# Notebook: nanobody mutations against a PAS domain-containing protein

The target was a PAS domain-containing protein from Parvibaculaceae; the chain used may be one domain of it. The binder was a nanobody of 121 residues, numbered sequentially along the chain. Every structure and outcome below is a model's prediction, and none was measured at the bench.

Target sequence: MLQKKQETLGYSSGPVDAPSHASNQALLEYWENGRSAGAPLMRADFDPLHLPKLLPGIFLTEPAGEDFRFRLVGSHVEDRMQRKLTGKTLSEVFGPELGRETAQIYRGVAGGCTPLTLRGHYVGDNLEHIDFEVLHLAIQFEDGQRGVIGGQFAFD

Starting nanobody, the first reference: QVQLQESGGGLVQPGGSLRLSCAASGRTISDDAVSWFRQAPGKEREFVAVARWEGQPSFYADSVQGRFTVSRDDAKNTVYLQMNSLKPEDTAVYYCAILQFPLGFPPKAYWGQGTQVTVSA

The target site had three characters. Helical and loop residues Arg83, Lys84 and Lys88 made a basic patch, with acidic Glu78 and Asp79 close by in the sequence. Met81, Val93, Phe94 and Leu98 offered a greasy helical surface. Tyr11, Tyr122 and Phe132 lay on strands.

In the starting pose, CDR1 met the basic patch: the binder's Asp31 paired with Lys88 and Asp32 with Arg83. In CDR2, Arg52 formed a salt bridge with target Asp79. CDR3 covered the greasy and strand surfaces, mainly through Phe101, Leu103 and Phe105.

## Mutant 1: aspartate 31 to tryptophan

Aspartate 31 to tryptophan, applied to this binder, was predicted to yield a much looser binder of the target. In the reference, CDR1 residue Asp31 packed against Lys84 and Lys88, formed a salt bridge with Lys88 and shared a backbone hydrogen bond with Lys84. The model gave no reliable placement for Trp31. A likely reason is the loss of negative charge facing two lysines.

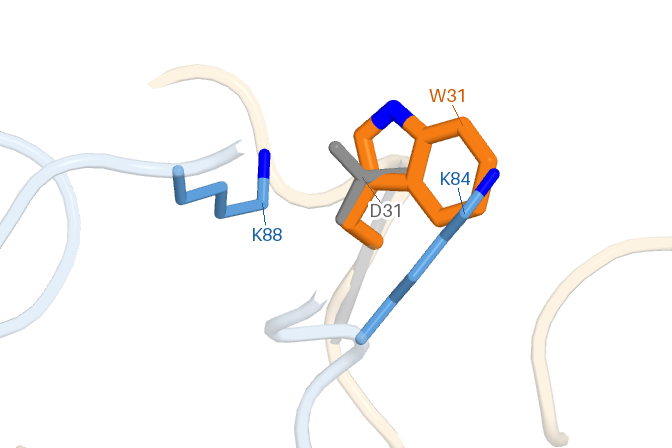
Aspartate 31 to tryptophan, laid onto the earlier design's pose, with the old side chain gray, the new one orange and target Lys84 and Lys88 blue. The close-ups each come from a single predicted structure, whose polar contacts are dashed; the text goes by what most predictions agree on, which may be fewer bonds.

## Mutant 2: alanine 33 to valine with leucine 103 to glutamine

With both mutations applied, contact with the target was expected to weaken greatly. Ala33, in CDR1, had packed on Gln82 and shared a backbone hydrogen bond with it. Leu103, in CDR3, had sat among Arg80, Tyr122, Phe132 and Gln152. No trustworthy pose came back. Glutamine's polar side chain probably suited the largely nonpolar Leu103 pocket poorly, but the pair was not separated.

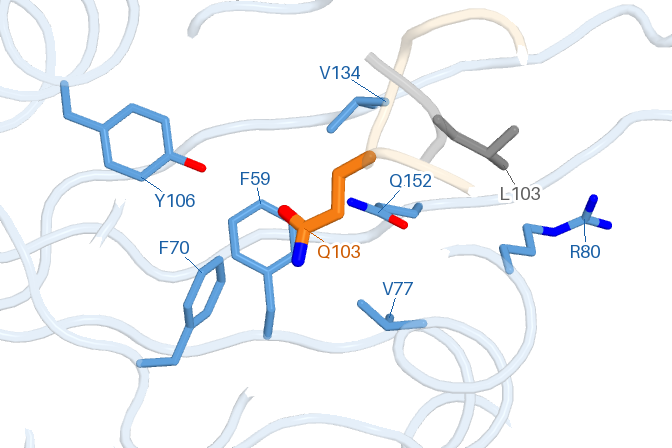
Leucine 103 to glutamine, laid onto the earlier design's pose, with target residues including Tyr106, Val134 and Gln152.

## Mutant 3: alanine 33 to valine with phenylalanine 105 to alanine

What this pair did, basically, was reduce predicted binding. Phe105, in CDR3, had packed on Phe94, Leu98 and Thr102 of the target, while its backbone hydrogen-bonded to Tyr11. The mutant's contacts could not be resolved with confidence. Alanine is far smaller than phenylalanine, so lost greasy contact is a plausible cause; valine 33 may have contributed.

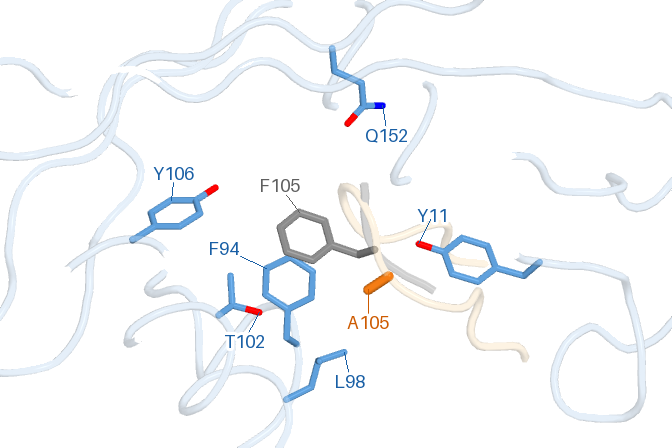
Phenylalanine 105 to alanine, with target residues including Tyr11, Phe94, Leu98 and Thr102.

## Mutant 4: aspartate 31 to glycine with proline 107 to valine

Predicted affinity class for this pair: compromised. Glycine 31 had no side chain with which to keep the salt bridge to Lys88. At the far end of CDR3, Pro107 had packed on Tyr11 and Tyr122, and valine replaced it with a smaller nonpolar group. The model settled on no dependable pose. The missing acid is the likelier problem, though the two changes were made together.

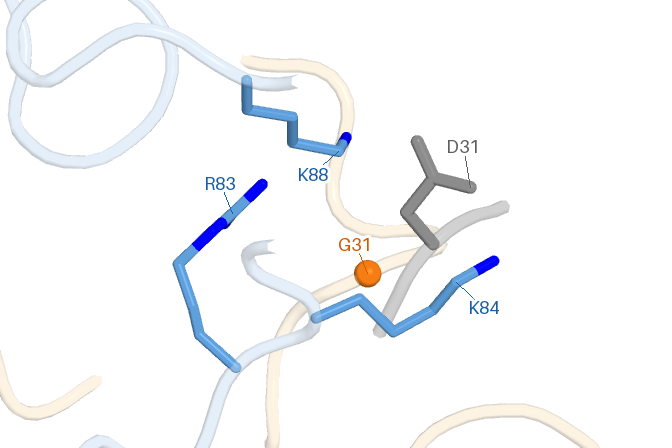
Aspartate 31 to glycine, with target Arg83, Lys84 and Lys88.

## Mutant 5: leucine 99 to glutamine with glutamine 100 to tryptophan

The double mutant was predicted to grip the target less tightly. In the reference, Leu99 only grazed Arg80, Met81, Gln82 and Asp125, and Gln100 packed on Met81. Both sit in CDR3. The modelled interface was too uncertain to show what either new side chain did, so the contacts do not explain the loss.

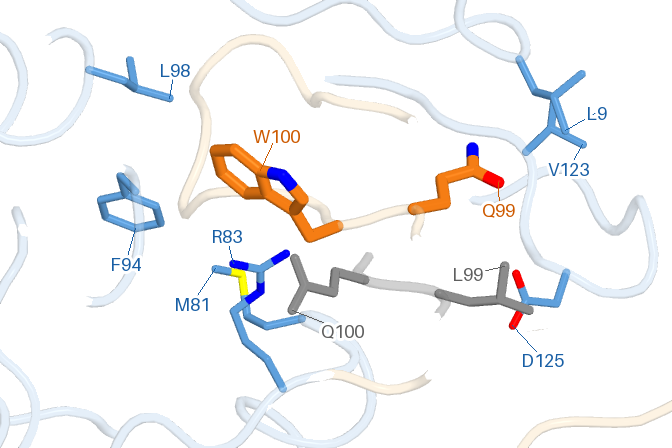
Leucine 99 to glutamine and glutamine 100 to tryptophan, with target residues including Met81, Arg83, Phe94 and Asp125.

## Mutant 6: alanine 33 to proline with phenylalanine 105 to leucine

annotation // alanine 33 to proline, phenylalanine 105 to leucine // probably a much worse binder. Proline's backbone nitrogen carries no hydrogen, which may have disturbed the backbone pairing of residue 33 with target Gln82. Leucine 105 stayed greasy but lost the aromatic ring that had faced Phe94 and Leu98. No firm pose was available to weigh one change against the other.

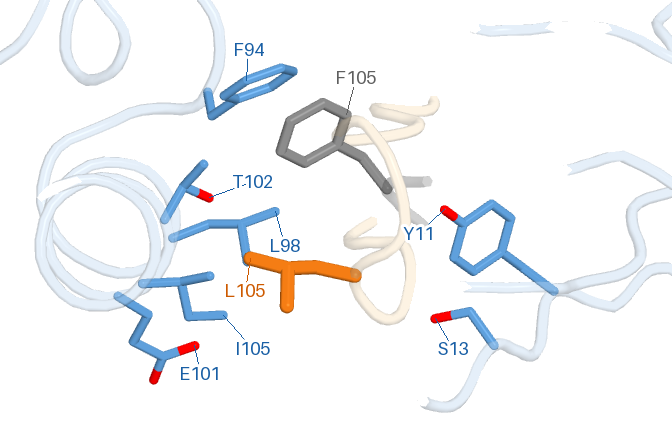
Phenylalanine 105 to leucine, with target residues including Tyr11, Phe94, Leu98 and Thr102.

## Mutant 7: leucine 99 to glutamine with proline 106 to isoleucine

This pair, applied to the reference, was predicted to yield a looser binder of the target. Leu99 had made only slight contact, whereas Pro106, late in CDR3, had packed on Tyr11. Isoleucine is also nonpolar, so greasiness alone did not rescue the mutant. The pose was unreliable, and the cause stayed open.

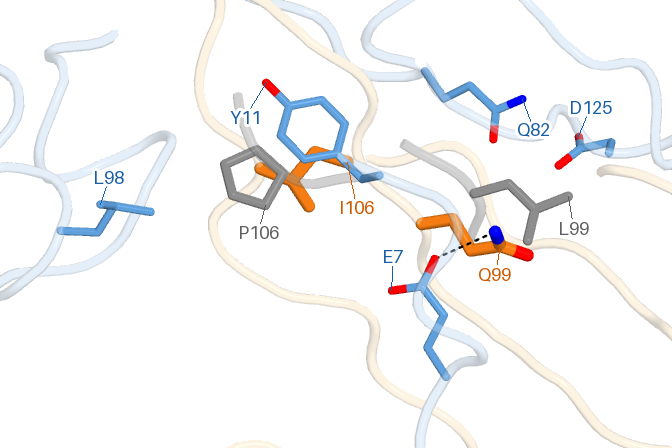
Leucine 99 to glutamine and proline 106 to isoleucine, with target residues including Tyr11, Gln82, Leu98 and Asp125.

## Mutant 8: proline 106 to glutamate

When proline 106 was changed to glutamate alone, contact with the target was expected to weaken. Glu106 merely skimmed Tyr11 and Leu98, and the binder's pose shifted. Phe101 lost its backbone hydrogen bond with Arg80 and its packing on Asp125. Gln100 left Met81, although its side chain gained a hydrogen bond to the backbone of Val93. Probably a charged side chain suited the Tyr11 and Leu98 surface less well than compact, nonpolar proline.

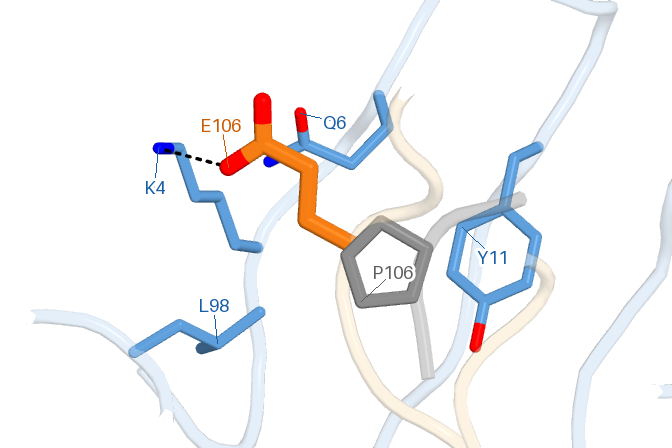
Proline 106 to glutamate, with target Lys4, Gln6, Tyr11 and Leu98.

## Mutant 9: aspartate 31 to lysine

What lysine 31 did, basically, was reduce predicted binding by a large margin. The mutation placed a positive charge where Asp31 had answered Lys84 and Lys88. No confident contacts were recovered, but repulsion between like charges is the simplest inference.

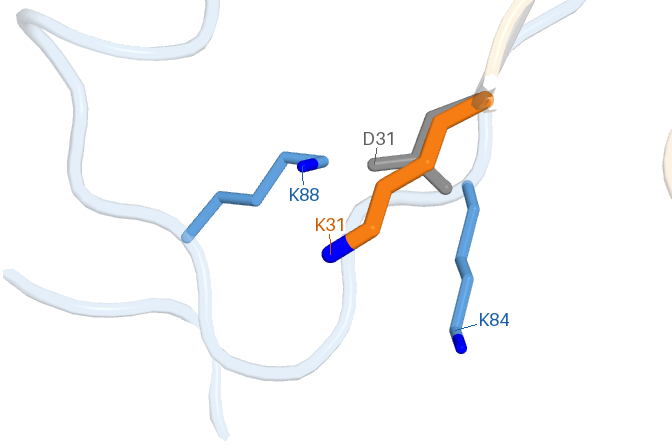
Aspartate 31 to lysine, laid onto the earlier design's pose, with target Lys84 and Lys88.

## Mutant 10: arginine 27 to isoleucine with aspartate 31 to glutamate

Predicted affinity class for this pair: severely compromised. Arg27 had stood near target Arg83, an unfavorable match of like charges, and isoleucine removed it. Glutamate kept the negative charge at position 31 on a longer side chain. The pose was again unclear. Charge at 31 was evidently not enough to save this pair; the added length may have mattered, but the mutations were not isolated.

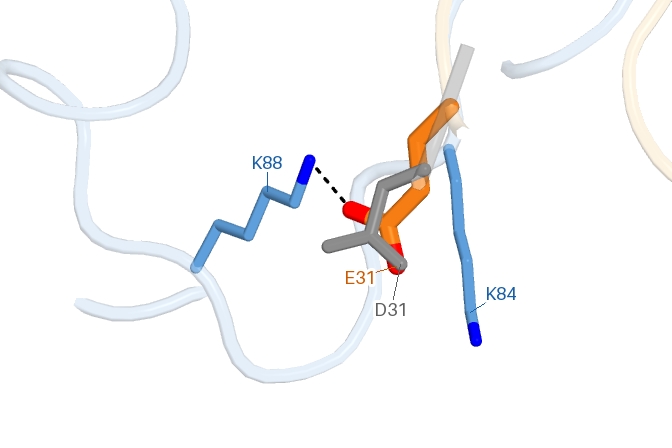
Aspartate 31 to glutamate, with target Lys84 and Lys88.

## Mutant 11: aspartate 32 to serine

The serine 32 form was predicted to grip the target more tightly, and it became the reference. Asp32 had packed on Arg83 and formed a salt bridge with it; Ser32 made only light contact with Gln82 and Arg83. Neighboring Asp31 took over the salt bridge to Arg83 while keeping the one to Lys88, and Gln100 gained a side-chain hydrogen bond to the backbone of Met81. Smaller serine perhaps left room for this rearrangement.

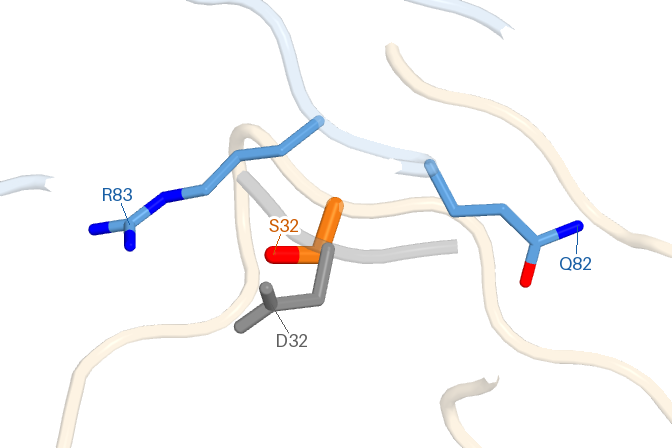
Aspartate 32 to serine, with target Gln82 and Arg83.

## Mutant 12: glutamine 100 to phenylalanine with glycine 104 to asparagine

annotation // glutamine 100 to phenylalanine, glycine 104 to asparagine // probably a far better binder. Both mutations joined serine 32 in the new reference. Phe100 spread over Met81, Arg83, Val93 and Phe94, where Gln100 had packed on Met81 alone. Asn104 kept the backbone hydrogen bond to Tyr11, added one to Gln3 and packed on Leu118. Asp31 gave up its salt bridge to Arg83 and returned to Lys84. An aromatic ring on a greasy patch is a reasonable explanation, but the pair shared the gain.

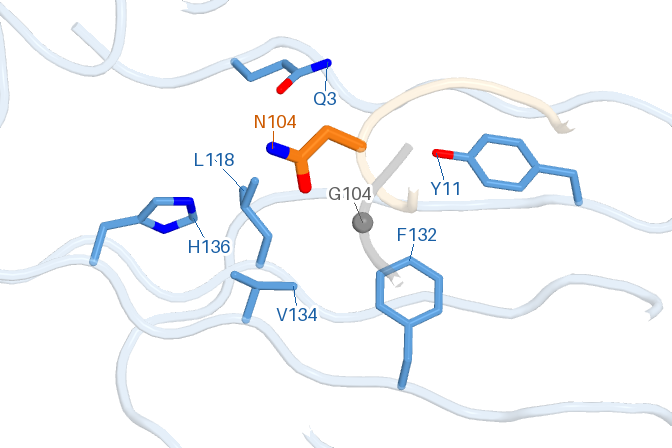
Glycine 104 to asparagine, with target residues including Gln3, Tyr11, Leu118 and Phe132.

## Mutant 13: lysine 108 to isoleucine

Isoleucine 108, applied to this binder, was predicted to yield a binder equivalent to the reference, which stayed in place. Lys108, at the end of CDR3, had only grazed Leu98, and Ile108 made no lasting contact. Asp31 lost its packing on Lys84 and Lys88, yet the outcome hardly moved. The position probably lay at the edge of the interface.

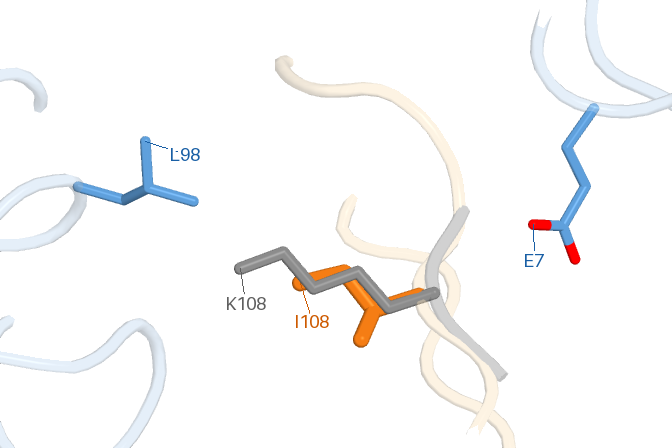
Lysine 108 to isoleucine, with target Glu7 and Leu98.

## Mutant 14: phenylalanine 100 to leucine

When phenylalanine 100 was changed to leucine, contact with the target was expected to weaken greatly. This single mutation tested the ring that had covered Met81, Arg83, Val93 and Phe94. Leucine is nonpolar too, but smaller and not aromatic. Although the new pose was uncertain, the result suggests that ring size or aromaticity mattered here.

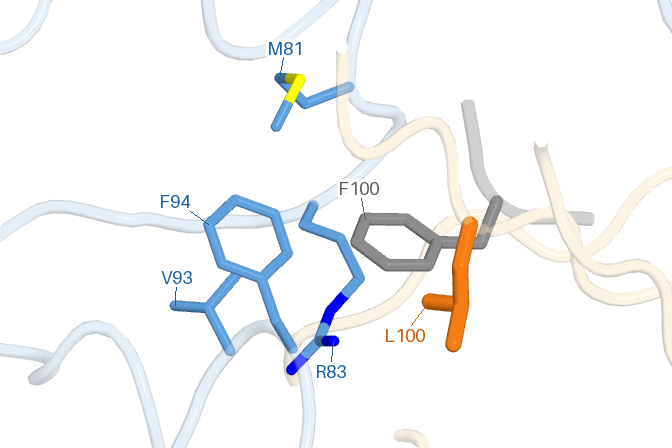
Phenylalanine 100 to leucine, with target Met81, Arg83, Val93 and Phe94.

## Mutant 15: glutamine 56 to arginine with leucine 99 to phenylalanine

What this pair did, basically, was boost predicted binding, and both mutations entered the reference. Gln56, in CDR2, had made no stable contact. Arg56 packed on Ser75 and formed salt bridges with Glu78 and Asp79. Phe99 retained the contacts of Leu99: a backbone hydrogen bond to Arg83 and packing on Asp125. The new charge pairing is the clearest candidate for the gain, though neither mutation was tried alone.

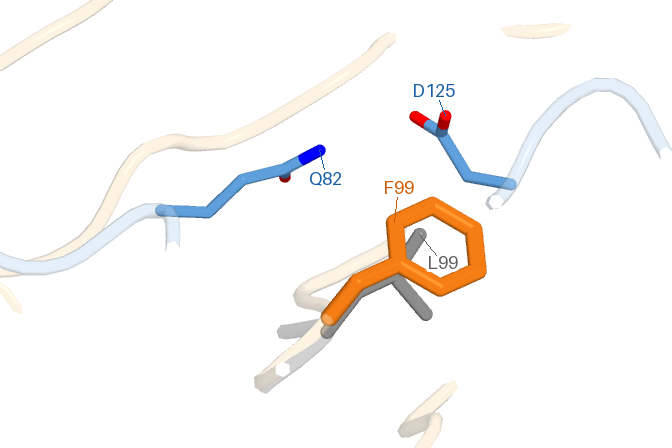
Leucine 99 to phenylalanine, with target Gln82 and Asp125.

## Mutant 16: proline 102 to tyrosine with phenylalanine 105 to methionine

Predicted affinity class for this pair: severely compromised. Pro102 had packed on Phe94, and Phe105 on Phe94 and Leu98. Tyrosine brought more bulk; methionine kept a greasy side chain but lost the ring. With no dependable pose, the damage could not be assigned to either position.

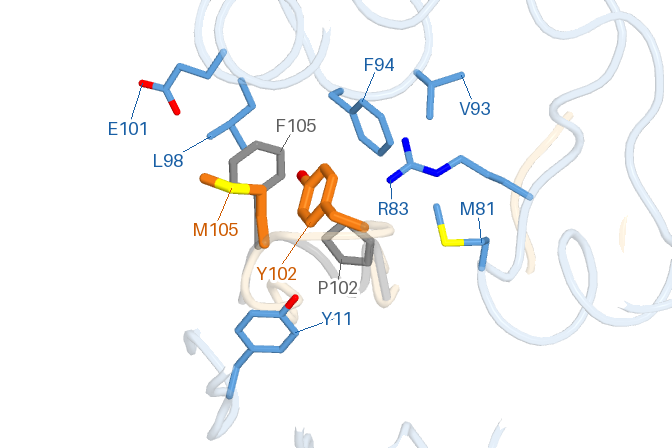
Proline 102 to tyrosine and phenylalanine 105 to methionine, with target residues including Tyr11, Phe94 and Leu98.

## Mutant 17: phenylalanine 99 to glycine with phenylalanine 105 to proline

The double mutant was predicted to grip the target far less tightly. Glycine removed the side chain that had packed on Asp125, and proline replaced the ring that had faced Phe94 and Leu98. The model offered no clear pose. Loss of two aromatic side chains fits the result, without showing which counted more.

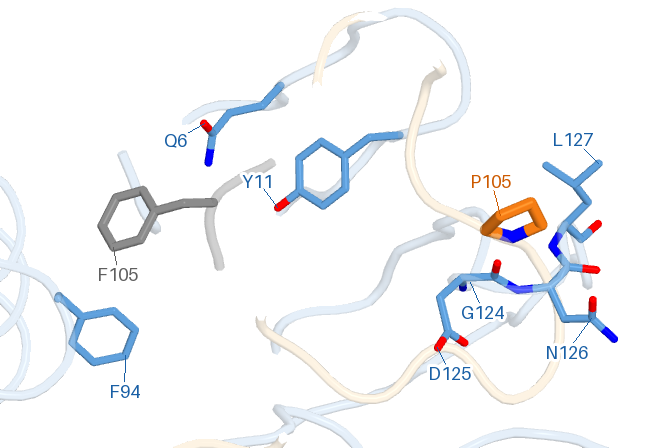
Phenylalanine 105 to proline, laid onto the earlier design's pose, with target residues including Tyr11, Phe94 and Asp125.

## The final reference

The best design was the reference from mutant 15, carrying serine 32, arginine 56, phenylalanine 99, phenylalanine 100 and asparagine 104. It was predicted to bind far better than the starting nanobody, through a confidently modelled interface.

Final nanobody sequence: QVQLQESGGGLVQPGGSLRLSCAASGRTISDSAVSWFRQAPGKEREFVAVARWEGRPSFYADSVQGRFTVSRDDAKNTVYLQMNSLKPEDTAVYYCAIFFFPLNFPPKAYWGQGTQVTVSA

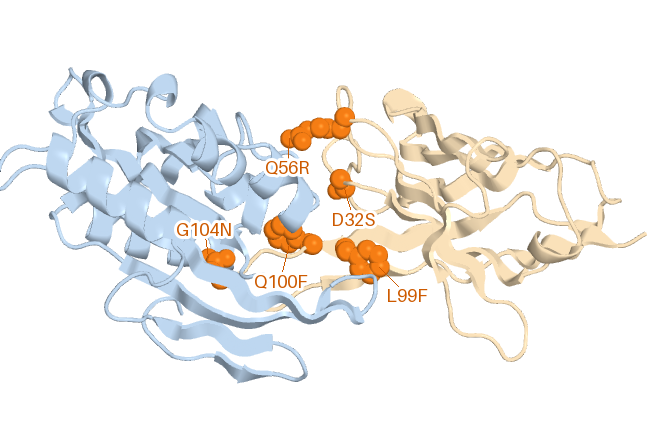
The whole final complex, with the target pale blue, the binder pale orange and the side chains that differ from the start shown as orange spheres.

## What this target wants from a binder

The predictions favored an acid facing Lys84 and Lys88, and specifically aspartate at position 31. Tryptophan and lysine failed there alone; glycine and glutamate failed in pairs. More acid was not always better, since serine at 32 outdid aspartate beside Arg83. Across the site, the acidic residues Glu78 and Asp79 called for positive charge, supplied by Arg52 and, in the final design, Arg56.

The greasy surface around Met81, Val93 and Phe94 favored phenylalanine at position 100; leucine was much worse. Phenylalanine 105 also looked valuable against Phe94 and Leu98, as alanine, leucine, methionine and proline all accompanied losses, though always with a second mutation. Leucine 103 is best kept nonpolar, on similarly shared evidence.

At position 106, beside Tyr11, proline is the safer choice: glutamate weakened predicted binding alone, and isoleucine did so in a pair. Asparagine at 104 and phenylalanine at 99 appeared only in winning pairs, so their own shares remain unknown. Changes to Ala33 never helped, but were never tested alone. Position 108 seemed tolerant.